Nanobody binding to an Idiomarinaceae tail assembly chaperone

The site on this tail assembly chaperone from Idiomarinaceae poses a problem of mixed charge. Acidic and basic side chains lie close together on its helices and strands, with small hydrophobic patches among them, so a binder charge that suits one neighbor may repel the next. All structures here are models, and each effect on binding comes from a calculation rather than an experiment.

Target sequence: MGFKFKRVNEITWPVTADVPQDGGKTEKHDFFCRFRYITRSEFNRLQALGEEALMRHVIVGVGETKEDIDTTEKTIREVTEVPYYTSAIYQAFLKVLIGAEAKN

Starting nanobody: QVQLQESGGGLVQAGGSLRLSCKASGIILDMNTTTWYRQAPGKERELVALIYTDDKGKTVDSVKGRFTISRDNVQNTVYLEMNNLKPEDTAVYYCNAYRREESVDYWGQGTQVTVSS

The two are predicted to dock like this:
């Protein structure tokens, strides 16, 4: 009997972004991002196309709660144009890839 | 019912050109990211090019400058223009459309491209 994979086709994960504020401070924005599964080789190919390509491919949606994920293309486009949100989502996605626990 | 139909494949000499088409029904391609993949015998399916809903297209490095992806919204069709074809481009080419609302990939049946030396 061969190795039995435990796979999840998509996963909803907590994300914390540090949103810049006037005066050199940041404010935390806690939200959820739903990601689609990709293999290591898919990750490498998408990463080579650039962070925008990787993010727009793996993000299924974002939401203030796990139960209310906005999957509209406009929202995904807007989020991926904002570097402090994209940076936070990318770090969360890396944790998903390696099986690291989300904090809290 | 969503259907994607690839066409335009065939046998071509190295250095030649082909244009692949992916015509869709039941899904609107200017509202969903469309991706071309290819799969050579004995290899994994690999991404070749994609086009976003805002018409940004990207191609992988191995085909950059040779392949161009575009969309005709009136025809609900995405194209892959392939120029300066090489034997290593030989593969079955698949069209994929991803519908985020359902979290579902839709695939065509594929079209064979064979590049002879």

Both chains are numbered sequentially, without an antibody numbering scheme. Replacements are always in the nanobody, and each variant is made from the running best and compared with it.

The first variant is Y52L/R100S. In CDR2, Y52 rests on target R56 and hydrogen-bonds to the A53 backbone. In CDR3, R100 forms a salt bridge with target E73, bonds to the backbone of R56 and I59, and lies against V60, T71 and I76. The predicted effect is strongly negative, and no reliable complex emerges. Serine cannot match arginine's reach or charge, though either replacement could be responsible.

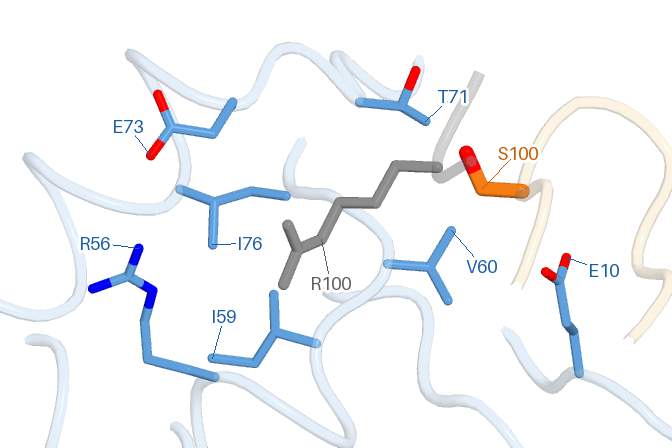
R100S near target R56, I59, V60, T71, E73 and I76, with the old side chain gray, the new one orange and target residues blue. Here and below, any dashes link polar atoms that lie close in one sampled model; the description keeps to bonds found in a majority of the models.

Y98G/R100N/S103G/D105S changes CDR3 at R100 and at three residues facing the target's strands. Y98 leans on target R36, S103 hydrogen-bonds to E10, and D105 pairs with R36. The result is a large predicted loss, with an uncertain pose. Removing so many contacting side chains probably leaves the loop little to hold.

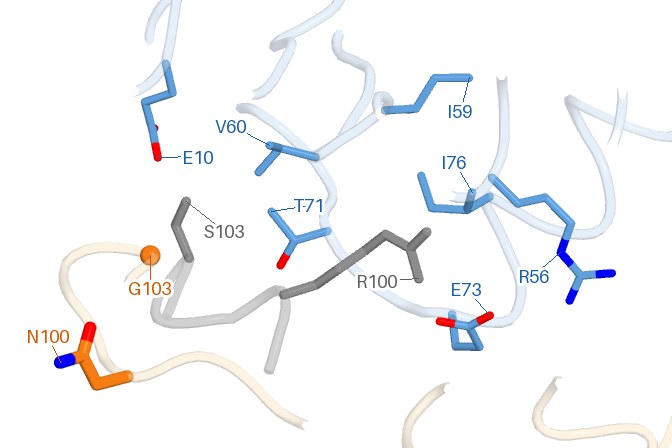
R100N and S103G, laid onto the earlier design's pose, near target E10, R56, V60 and E73.

T53I/K58F lies in CDR2, where T53 touches target E73 and hydrogen-bonds to R77, while K58 only grazes L49, E52 and A53. The calculation strongly disfavors the pair and gives no dependable pose. Isoleucine may be a poor fit between two charged target residues, but its effect is not isolated.

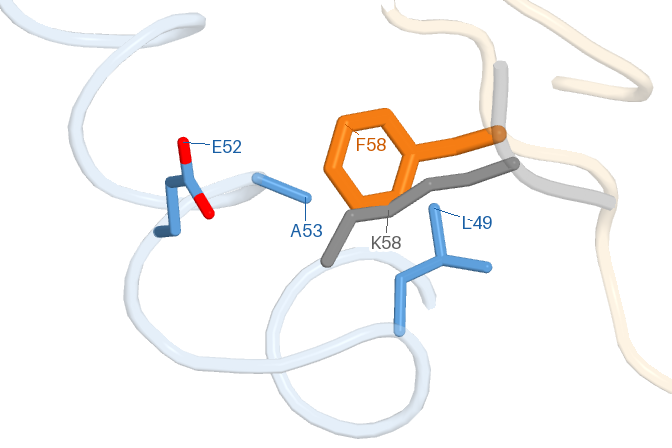
K58F beside target L49, E52 and A53.

E102G removes a CDR3 glutamate that has no consistent target contact. It is predicted to improve binding and joins the running best. G102 hardly reaches target E10, but S103 now packs against target E10 and V60, and R100 trades packing on V60 for E73. Losing a negative charge near E10, or gaining backbone freedom, may let the loop settle.

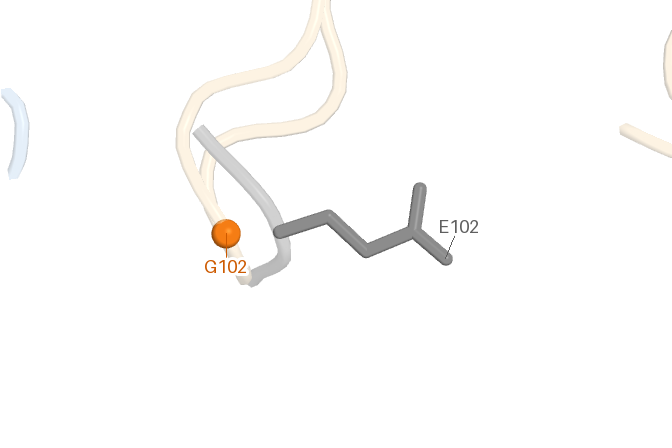
E102G, with no target residue close enough to be drawn.

Y52D/R100T replaces the ring lying on target R56 and the arginine paired with target E73. The predicted loss is large, and the complex cannot be placed reliably. Although aspartate could in principle pair with R56, the two short side chains probably give up too much contact.

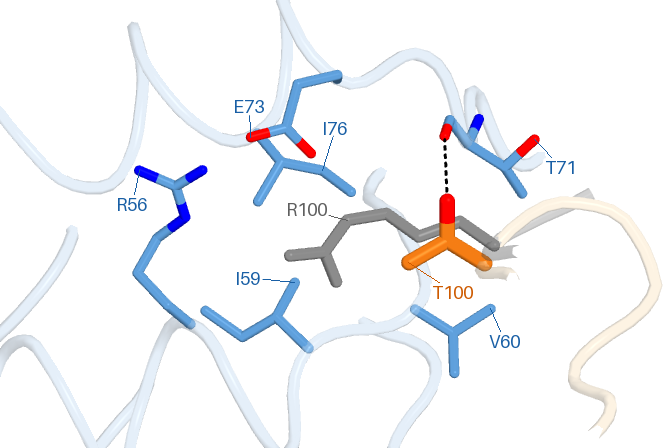
R100T near target R56, I59, V60, T71, E73 and I76.

Y98L exchanges the CDR3 ring resting on target R36 for a branched aliphatic group. The predicted effect is negative, and the pose is uncertain. A flat ring may support the arginine better in this version of the loop.

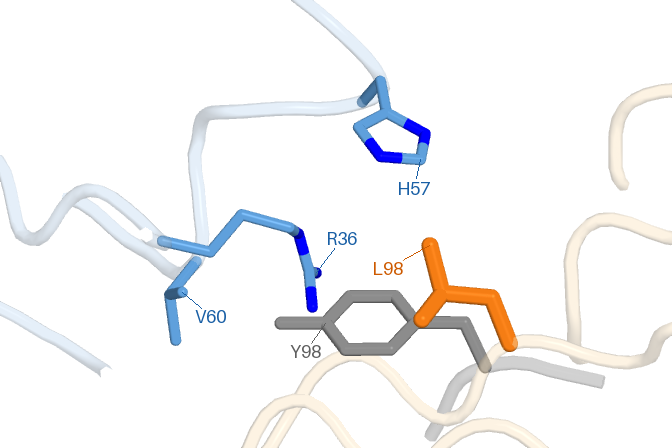
Y98L near target R36, H57 and V60.

D54Y/K56R/S103D/D105G alters both CDR2 and CDR3. D54 pairs with target R56 and touches R77, and K56 pairs with target E52 and E81. S103 contacts target E10 and V60, and D105 pairs with R36. The variant is predicted to impair binding severely, leaving no credible pose. Plausible causes are the removal of two acidic partners for target arginines and the new acid beside E10.

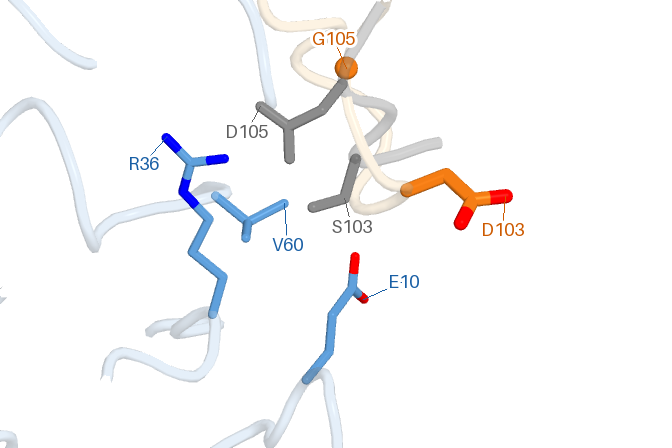
S103D and D105G, laid onto the earlier design's pose, near target E10, R36 and V60.

L50R changes a CDR2 leucine that lightly brushes target L49. This single replacement brings a large predicted loss and no settled pose. So slight a contact hardly explains that, and the likelier problem is fitting a long, charged group against a hydrophobic patch.

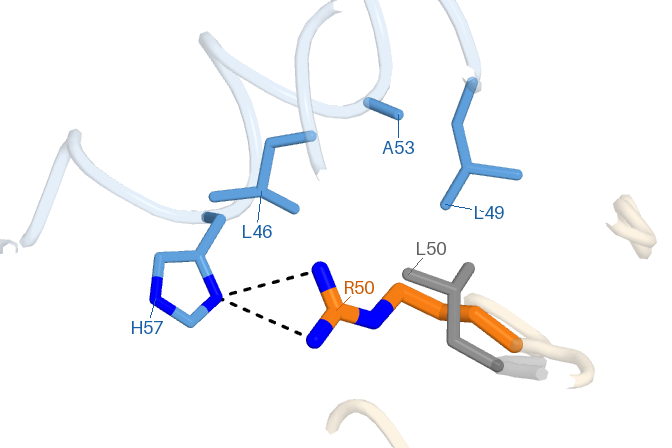
L50R near target L46, L49, A53 and H57.

K56R is next tried alone, at the lysine that bridges target E52 and E81 close to the like charge of target R56. Predicted binding is essentially unchanged, and the lysine stays. The arginine pairs with E52 but not E81, while D54 loses its contacts with target R56 and R77. Either basic residue seems acceptable, which suggests that the four-way variant suffers mainly from its other replacements.

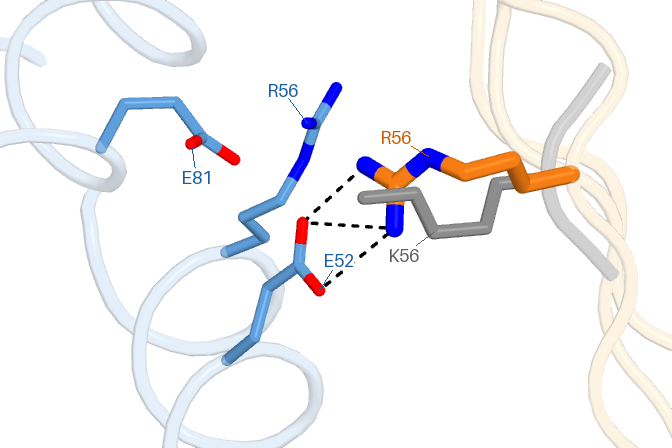
K56R among target E52, R56 and E81.

Y52F/T53K removes the hydroxyl from the ring on target R56 and lengthens the residue touching target E73. The calculation favors the pair, and both are carried forward. F52 covers target A53 as well as R56, and K53 lies against E73 without a salt bridge. Nearby, N32 gains a hydrogen bond to target E73, L50 packs against L49, and D54 pairs with R77, although K56 loses E81. Closer nonpolar packing and a positive charge near E73 may both contribute.

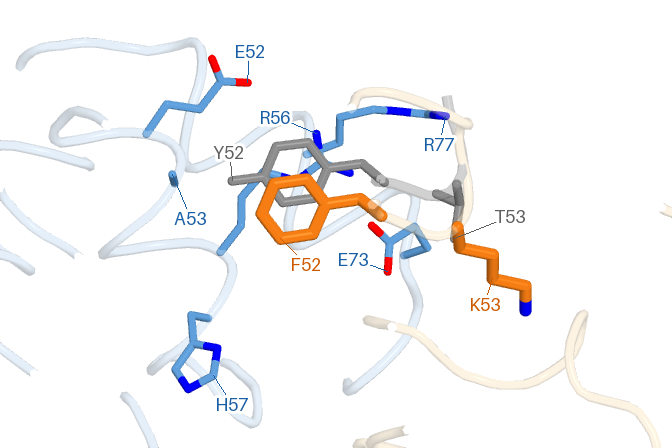
Y52F and T53K near target E52, A53, R56, H57, E73 and R77.

N32K replaces the CDR1 asparagine that now hydrogen-bonds to target E73. The predicted effect is strongly negative, with no trustworthy pose. Lysine might seem a natural partner for glutamate, but the nanobody's K53 and R100 already sit there, so another long cation may be crowded or repelled.

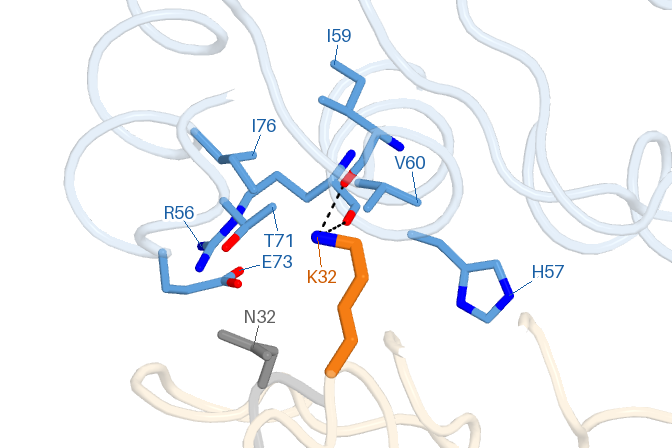
N32K near target R56, H57, I59 and E73.

In D54N/K58Y/Y98F/S103R, the outgoing D54 pairs with target R56 and R77, K58 lies on L49, Y98 rests on R36, and S103 bonds to E10. The calculation disfavors this variant heavily and finds no convincing pose. Lost salt bridges and a bulky cation near target R36 are both possible causes.

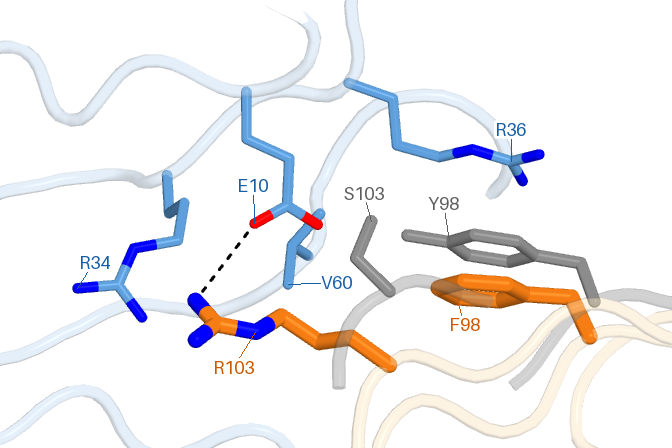
S103R and Y98F near target E10, R34, R36 and V60.

N32H/L50A/K53E/R100H changes three residues that contact target E73, along with the leucine on target L49. A large predicted loss follows, and the pose is unresolved. The surroundings of E73 lose two positive charges and gain a negative one, which probably works against the acid, while alanine offers L49 less surface.

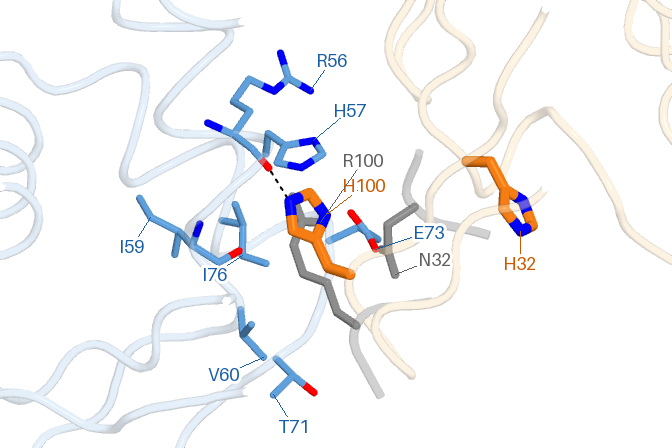
R100H and N32H near target R56, H57, V60, E73 and I76.

T33S/K58F/Y98L/E101R spans all three CDRs. T33 only skims target R56 and H57, K58 lies on L49, Y98 rests on R36, and E101 scarcely reaches T71. The combination gives a predicted gain and becomes the running best. F58 spreads across target L49, E52 and A53, L98 keeps contact with R36, R101 packs against T71, and S33 remains peripheral. Framework L47 also meets target R45, while N32 loses its bond to E73 and R100 its bonds to the R56 and I59 backbone.

Broader hydrophobic cover and one less acid in CDR3 may explain the gain, but no single replacement can be credited. Y98L is disfavored alone and K58F is disfavored alongside T53I, so their effects may depend on context or be outweighed by their companions.

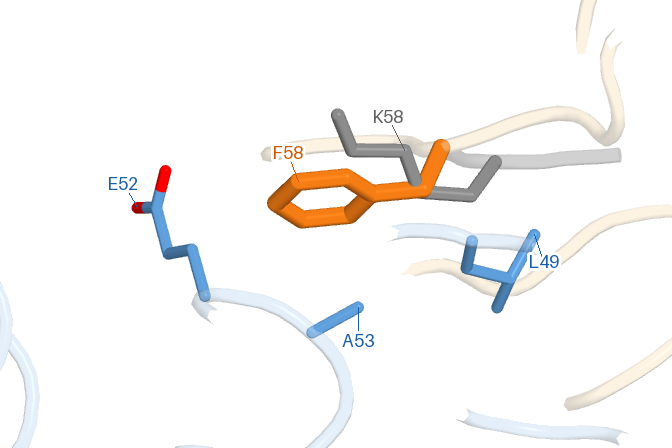
K58F against target L49, E52 and A53.

D54N, on its own, neutralizes the aspartate that bridges target R56 and R77 while lying against the like-charged E73. It is predicted to impair binding and is dropped. N54 hydrogen-bonds to target E73, and the neighboring D55 picks up R56, but K53 loses its packing on E73 and R100 its packing on I76. The two salt bridges from position 54 appear to be worth more than relief from the nearby acid.

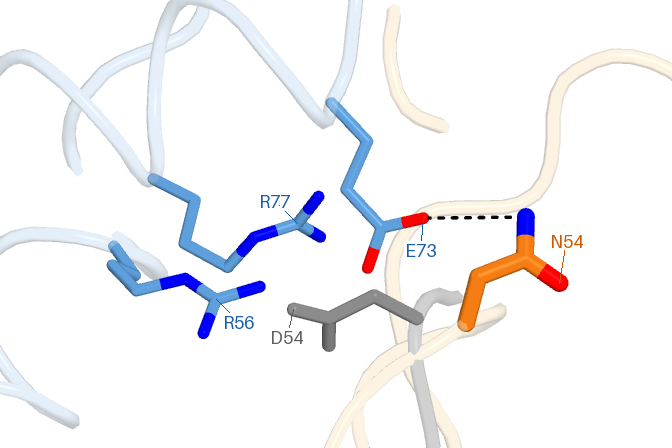
D54N among target R56, E73 and R77.

T59W enlarges a CDR2 residue in marginal contact with target L49. The predicted effect is neutral, and threonine is retained. Tryptophan makes no more of that contact, and the nanobody's V60 loses its packing on L49, so the added bulk seems to find no useful surface.

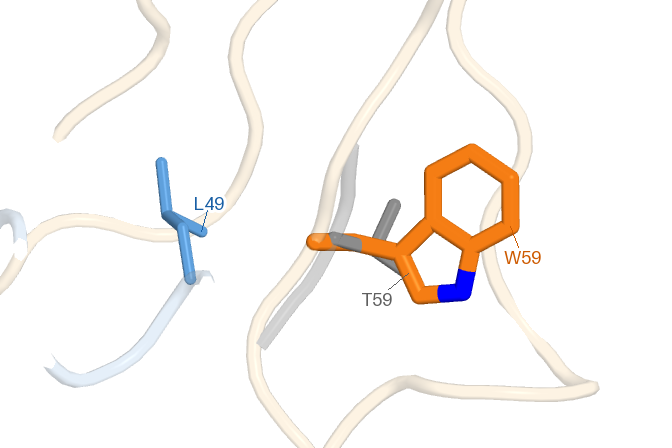
T59W near target L49.

The best design overall carries T33S/Y52F/T53K/K58F/Y98L/E101R/E102G. It shows a large predicted gain over the starting nanobody, and its interface is modelled with confidence.

Final sequence: QVQLQESGGGLVQAGGSLRLSCKASGIILDMNSTTWYRQAPGKERELVALIFKDDKGFTVDSVKGRFTISRDNVQNTVYLEMNNLKPEDTAVYYCNALRRRGSVDYWGQGTQVTVSS

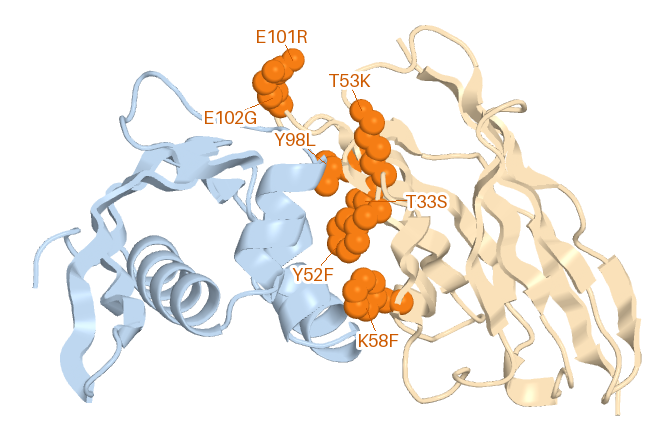
The whole final complex, with the target pale blue, the nanobody pale orange and side chains that differ from the start as orange spheres.

Against this target, the predictions favor hydrophobic cover of the helical surface around L49 and A53, supplied by the nanobody's L47, L50, F52, F58 and V60. Around it they favor matched charges: an acid at 54 for target R56 and R77, a base at 56 for target E52, and K53 and R100 beside target E73. Every variant lacking R100 is strongly disfavored, although it is never replaced alone. At the target's strands, the favored CDR3 has glycine at 102 and a small polar residue at 103 next to E10, a ring or, in the right context, leucine at 98 against R36, and backbone hydrogen bonds to both target residues.

The calculations argue against arginine at 50, lysine at 32, neutralizing D54, and stripping several contacting side chains from CDR3 at once. Extra bulk at 59 brings no predicted benefit.